# Side-chain replacements in a minibinder against biotin carboxylase

The target was biotin carboxylase from Cyanobacteriota, possibly a single domain of it.

Target sequence: MNFRAFYGVVMTVAIAIATWFWMPPAWAMTQITLSDLSYKDCPAEFSEGLVTSDGSGNPANCFIITGTAKNPTNKMVYDADVYGRIYDANDNNVLPNRTRVGKIDEVPPGESNFEVRISVPVNNPLPLSLKQFKASGFASAVRIEHF

Starting binder sequence: MKEKEKIIKRILALLEKLAKYSPEFGKFREEMIENPYSDELDEVIYQTKKYASYYAQNYLPEIGDKKIRKFIRKTMKELFKDLRKLEKLLQ

All structures and binding changes described here were predicted by computation, and none was observed experimentally.

## 1. Q47R/K50R/M76F

The variant Q47R/K50R/M76F ranked better than the starting design and became the template, the design on which further replacements were made. In binder helix 3, Gln47 had hydrogen-bonded to target Asp81, whereas Arg47 bonded to Tyr83 and lay against Arg100 despite their like charges. Arg50 formed a salt bridge with target Asp81, kept the lysine's packing against Phe138 and Ile144, and exchanged Asp79 for Val142, though it approached the positive Lys103. In helix 4, Phe76 rested on target Phe147, as methionine had. The salt bridge plausibly helped, but no replacement was tested alone.

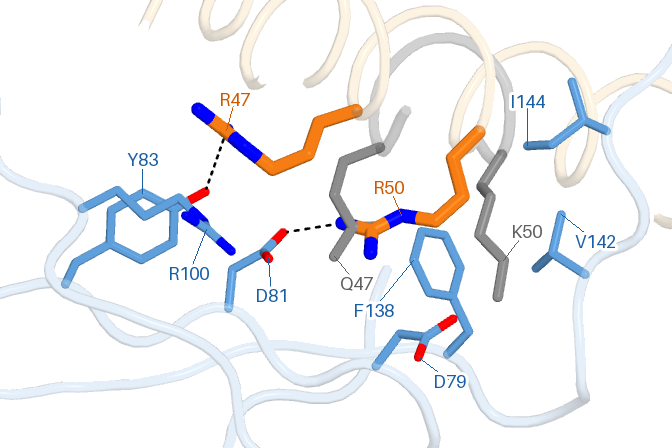
K50R and Q47R near target Asp81, Tyr83, Arg100 and Phe138, with old side chains gray, new ones orange and target residues blue. These views use one predicted model apiece and draw its polar contacts as dashes; a bond that most other predictions lack is treated as absent in the text.

## 2. K27F/N35A

K27F/N35A ranked better than the template and took its place. In binder helix 2, Lys27 had lacked a stable partner, while Phe27 settled against target Tyr83. Ala35 gave up the asparagine's faint contact with target Asn97 and Arg98. Nearby, binder Glu24 gained contact with target Ala28, and binder Tyr51 lost its hydrogen bond to the backbone of target Trp27. The new aromatic pairing was a likely, though unisolated, source of the gain.

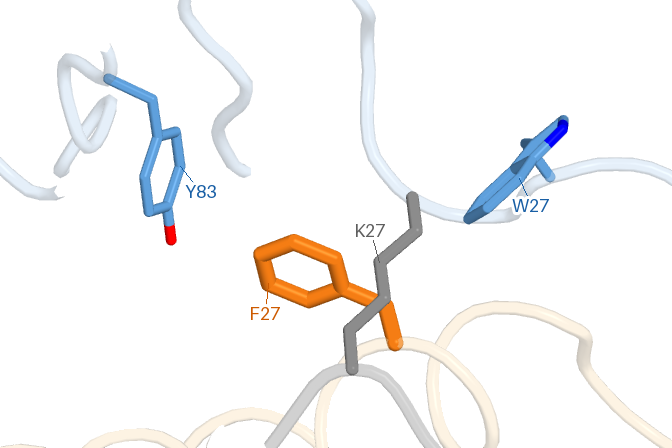
K27F with target Trp27 and Tyr83.

## 3. Y51F

With Y51F alone, the design ranked better and was carried forward as the template. Both rings, in binder helix 3, lay against target Ala28 and Met29, so the contacts offered no direct explanation. Since the tyrosine no longer hydrogen-bonded to the target, removing its hydroxyl may have avoided burying an unpaired polar group.

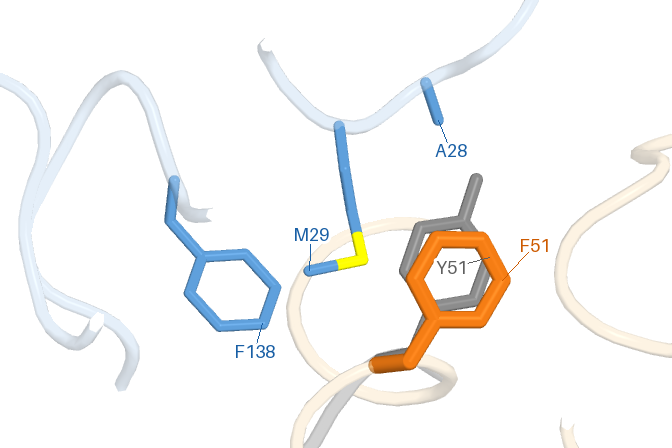
Y51F with target Ala28, Met29 and Phe138.

## 4. D39E/E43S/Y54E

D39E/E43S/Y54E ranked far worse, and the complex could not be modelled reliably. Binder Asp39, in a loop, and Glu43, in helix 3, had only grazed the target. Binder Tyr54, however, had covered target Phe138 and Val142 and hydrogen-bonded to the Ala139 backbone. Placing a charge on that nonpolar patch was the likeliest cause.

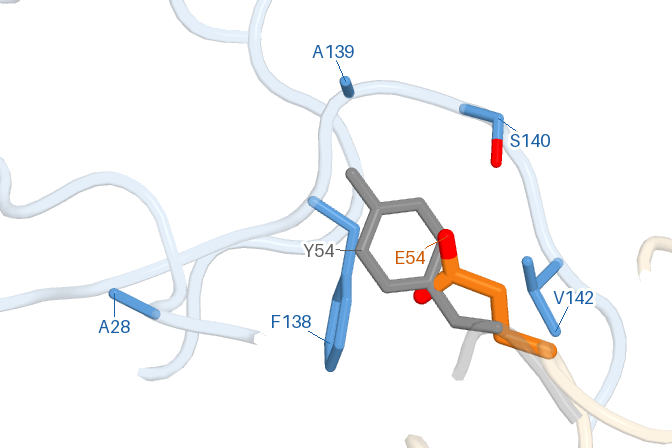
Y54E with target Phe138, Ala139 and Val142.

## 5. Y54M/F80I

Y54M/F80I also ranked far worse, leaving the binder without a dependable placement. It removed the Tyr54 ring again, along with Phe80 in helix 4, which had rested on target Glu145 and Phe147. Both new side chains were hydrophobic, suggesting that at least one site needed a particular shape or hydrogen bond as well.

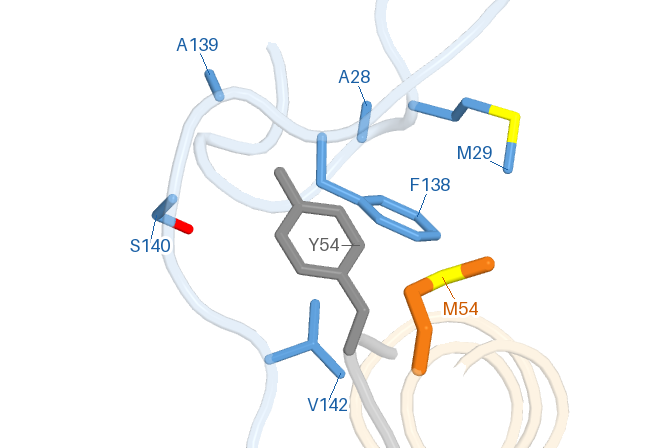
Y54M with target Phe138, Ala139 and Val142.

## 6. F51V/Y59W/F80W

The combination F51V/Y59W/F80W ranked far worse than the template. Binder Val51 touched target Phe138 instead of Ala28 and Met29. In helix 3, Trp59 leaned on target Trp27 but lost the tyrosine's hydrogen bond to the Ala28 backbone. Binder Trp80 spread across target Ile144 through Phe147. That broader contact apparently could not offset disruption elsewhere, including the departure of binder Pro23 and Glu24 from target Trp27.

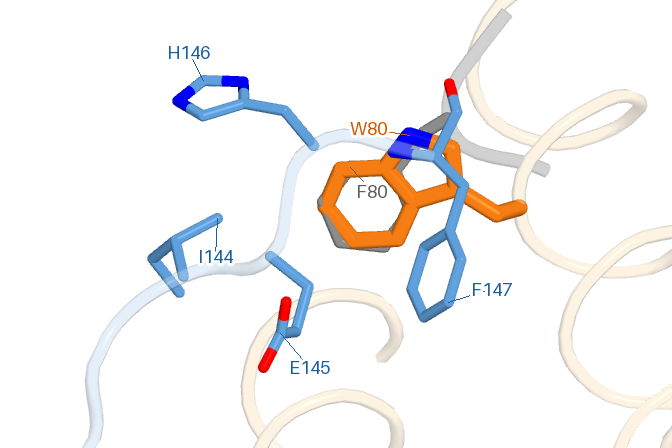
F80W with target Ile144, Glu145, His146 and Phe147.

## 7. F28R/D39Q/F80M

F28R/D39Q/F80M ranked far worse. In binder helix 2, Phe28 had made no lasting target contact, whereas Arg28 paired with target Asp81 and hydrogen-bonded to Tyr83. Binder Gln39 stayed peripheral, and Met80 kept target Phe147 but lost Glu145. Binder Glu24 also let go of target Trp27 and Ala28. Phe28 may have supported the binder's own fold, a role that a new salt bridge would not fill.

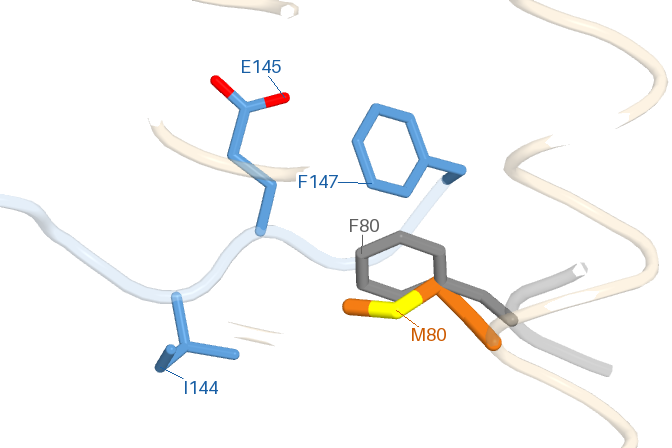
F80M with target Ile144, Glu145 and Phe147.

## 8. F27K/F51Y/F76I

F27K/F51Y/F76I, which reversed two earlier replacements, ranked far worse. Binder Lys27 lost the ring contact with target Tyr83, while Ile76 still met Phe147. Binder Tyr51 hydrogen-bonded to the backbone of target Trp27, but Glu24 and Tyr54 lost their bonds to the target backbone at Ala28 and Ala139. The result fitted the earlier preference for phenylalanine at 27 and 51, without apportioning the loss.

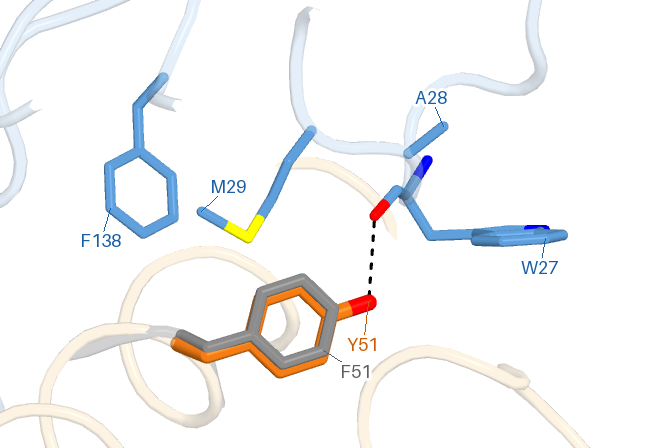
F51Y with target Trp27, Ala28, Met29 and Phe138.

## 9. F27E/Y37E/F51Y

The template was kept over F27E/Y37E/F51Y, which ranked far worse. Binder Glu27 did not engage target Tyr83, and Glu37 lost the backbone hydrogen bond from its loop to target Asn97. Binder Tyr51 again bonded to the backbone of target Trp27, but no longer packed against Ala28 and Met29. That hydrogen bond seemed a poor exchange for the lost nonpolar contacts.

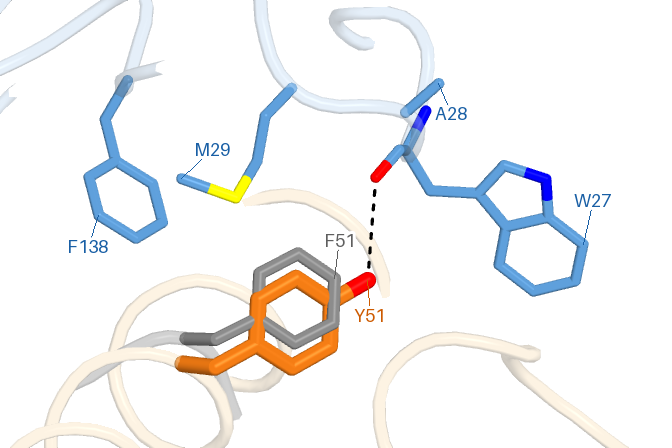
F51Y with target Trp27, Ala28, Met29 and Phe138.

## 10. K49M

K49M ranked about the same as the template and was not retained. Lysine and methionine, in binder helix 3, both just brushed target Ile144, probably too lightly for the charge to matter.

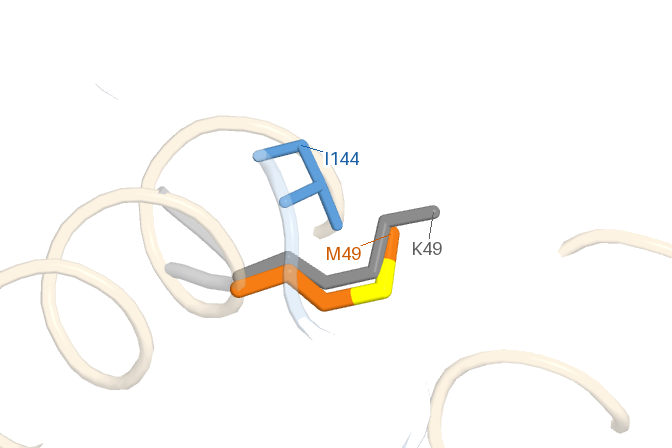
K49M with target Ile144.

## 11. E24M/D39N/E40Y

For E24M/D39N/E40Y, the design ranked far worse. Binder Glu24 had lain along target Trp27, Ala28 and Met29, hydrogen-bonding to the backbone of the latter two; Met24 kept only packing against Met29. Binder Asn39 gained a bond to the backbone of target Asp54. In helix 3, Tyr40 still touched target Arg98 but lost the glutamate's salt bridge, although binder Glu43 formed one instead. Losing the carboxylate that gripped the target loop at Ala28 was a plausible cause.

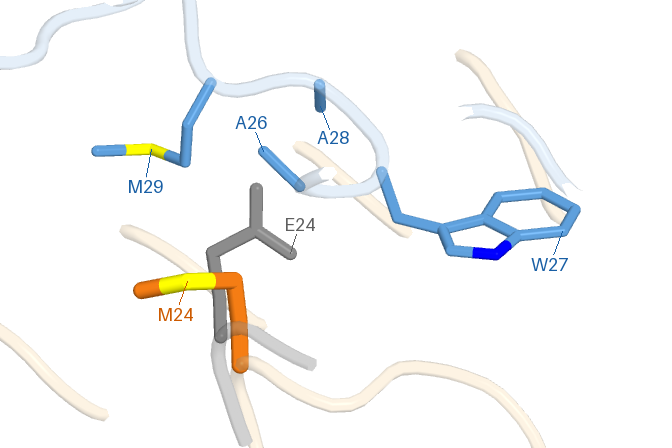
E24M with target Ala26, Trp27, Ala28 and Met29.

## 12. E31D/Q57V/Y59V

E31D/Q57V/Y59V ranked far worse. In binder helix 2, the shorter Asp31 lost the glutamate's hydrogen bond to target Thr99. In helix 3, Gln57 had bonded to target Glu145 and the Arg143 backbone, whereas Val57 merely touched Glu145. Binder Val59 scarcely reached target Ala28, whose backbone the tyrosine had bonded. Each replacement shortened a hydrogen-bonding side chain, so any could have contributed.

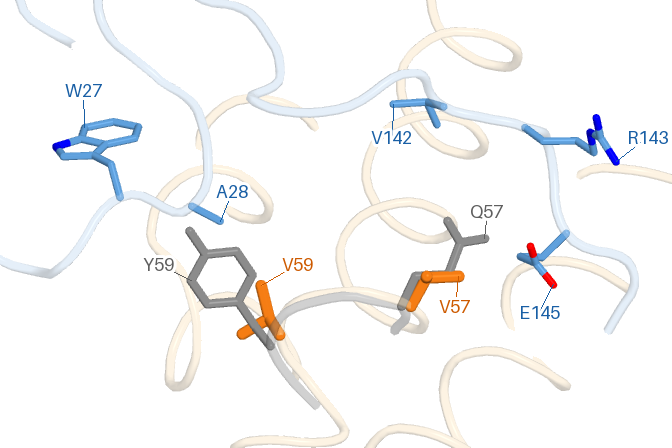
Q57V and Y59V with target Ala28, Arg143 and Glu145.

## 13. E24R/E34S/R50Y

E24R/E34S/R50Y ranked far worse and yielded no trustworthy binding geometry. Binder Glu34, in helix 2, had been marginal, just reaching target Asn97. More probably, the harm came from reversing the charge of binder Glu24 beside the target backbone, or from removing the Arg50 salt bridge to target Asp81.

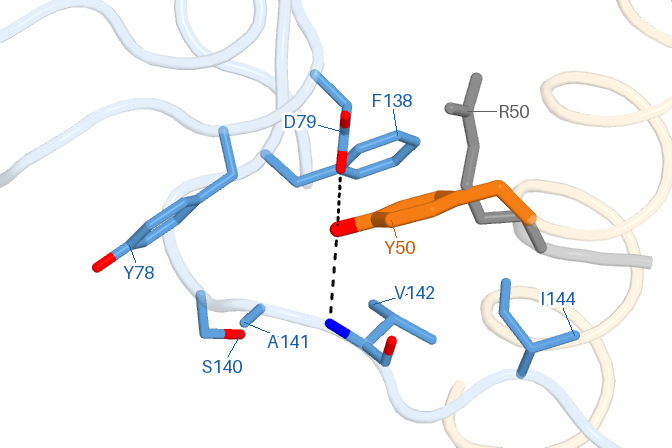
R50Y with target Asp79, Phe138, Val142 and Ile144.

## 14. E5K/P36A/I45V

E5K/P36A/I45V ranked level with the template, which stayed in place. These binder positions, in helix 1, a loop and helix 3 respectively, had no persistent target contact before or after. The backbone bond from binder Tyr37 to target Asn97 disappeared, suggesting that it mattered little.

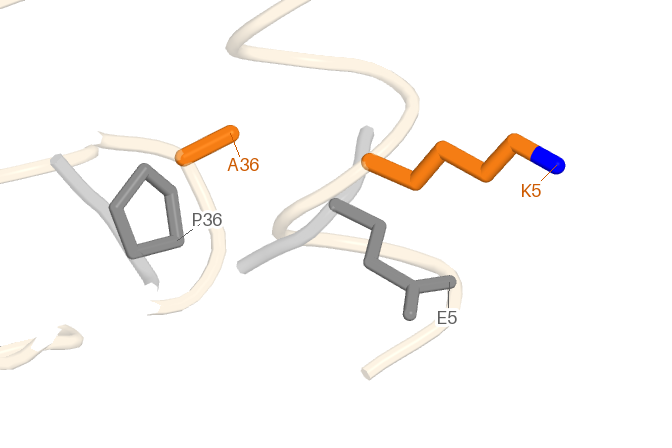
E5K and P36A, with no target residue close enough to be drawn.

## 15. S22G/R47M/R50W

The variant S22G/R47M/R50W ranked far worse, with no reliable model of the complex. Binder Ser22, in a loop, had only skimmed target Ala26 and Ala28. Replacing both arginines removed the side chains that had bonded to target Tyr83 and Asp81. As with tyrosine earlier, a bulky neutral ring at 50 probably could not stand in for a flexible, charged chain.

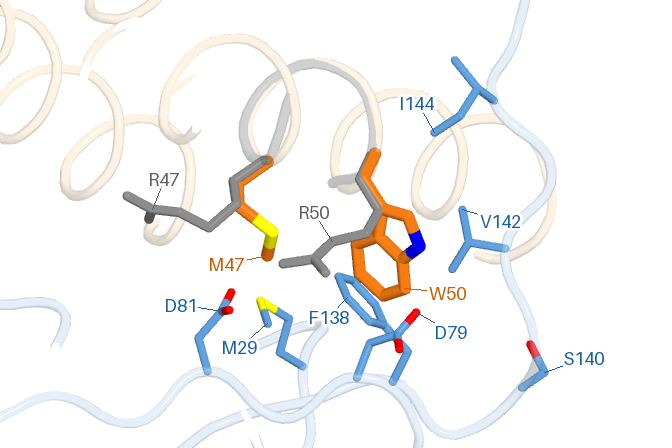
R50W and R47M, laid onto the template's pose, with target Asp81, Phe138, Val142 and Ile144.

## 16. E43Q

After E43Q the ranking was essentially unchanged, and the template was kept. Glutamate and glutamine at this binder position both sat at the fringe of target Arg100, so the negative charge appeared dispensable.

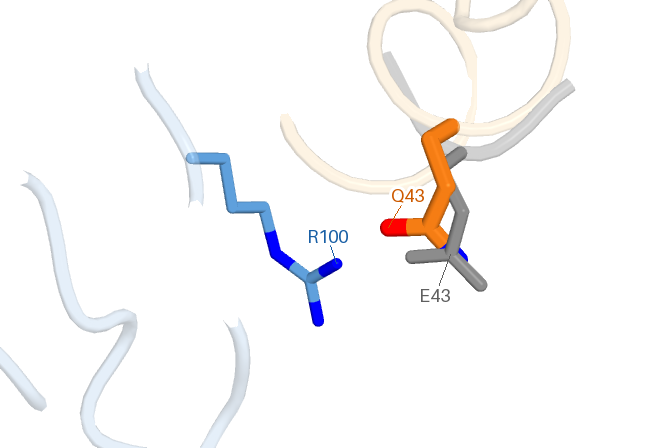
E43Q with target Arg100.

## 17. Y37S/F80Y

Y37S/F80Y ranked worse and was set aside. Binder Ser37 lost the backbone bond to target Asn97 and only grazed Ser53 through Gly55. Binder Tyr80 kept target Phe147 and bonded to His146 but left Glu145, while binder Arg84 lost its bond to the Phe147 backbone. Because the Asn97 bond had seemed expendable in variant 14, the shift around position 80 or the missing Tyr37 ring was the likelier cause.

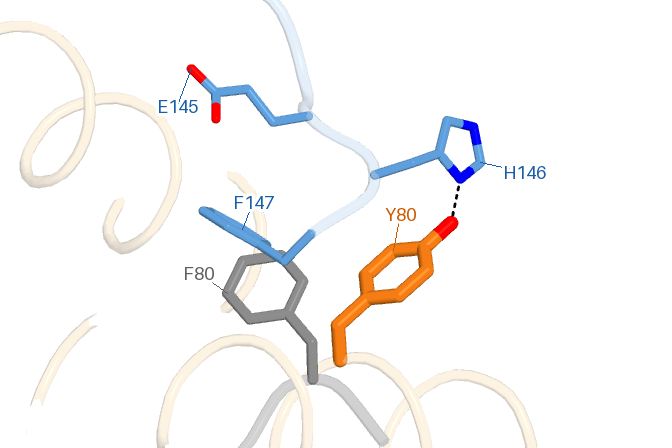
F80Y with target Glu145, His146 and Phe147.

## The final design and what the target wants

The best design was variant 3, carrying K27F/N35A/Q47R/K50R/Y51F/M76F. It ranked far better than the start, and its interface was predicted with confidence.

Final binder sequence: MKEKEKIIKRILALLEKLAKYSPEFGFFREEMIEAPYSDELDEVIYRTKRFASYYAQNYLPEIGDKKIRKFIRKTFKELFKDLRKLEKLLQ

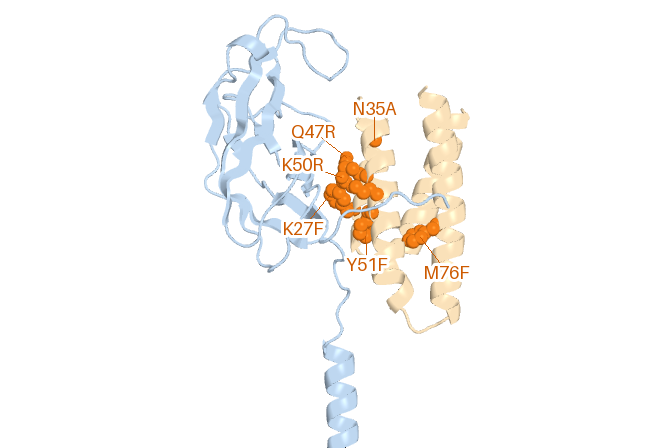
The final complex, with the target pale blue, the binder pale orange and side chains that differ from the start as orange spheres.

The predictions favored aromatic binder side chains on the target's nonpolar patches: Phe27 on Tyr83, Phe51 on Ala28 and Met29, Tyr54 on Phe138 and Val142, and Phe76 and Phe80 on Phe147. Around these, they favored long polar side chains: Arg50 for target Asp81, Arg47 for Tyr83, Glu24 and Tyr59 for the backbone around Ala28, and Gln57 for Arg143 and Glu145. Only the preference at position 51 was isolated; the others were inferred from grouped replacements.

The predictions disfavored variants that put a hydroxyl at binder position 51, a charge at 27 or 54, a neutral ring at 50, or valines at 57 and 59. Every variant that replaced Phe80 also ranked lower. Binder positions 5, 36, 43, 45 and 49 tolerated the replacements made in the neutral variants, whereas new contacts gained at the expense of the central ones did not improve predicted binding.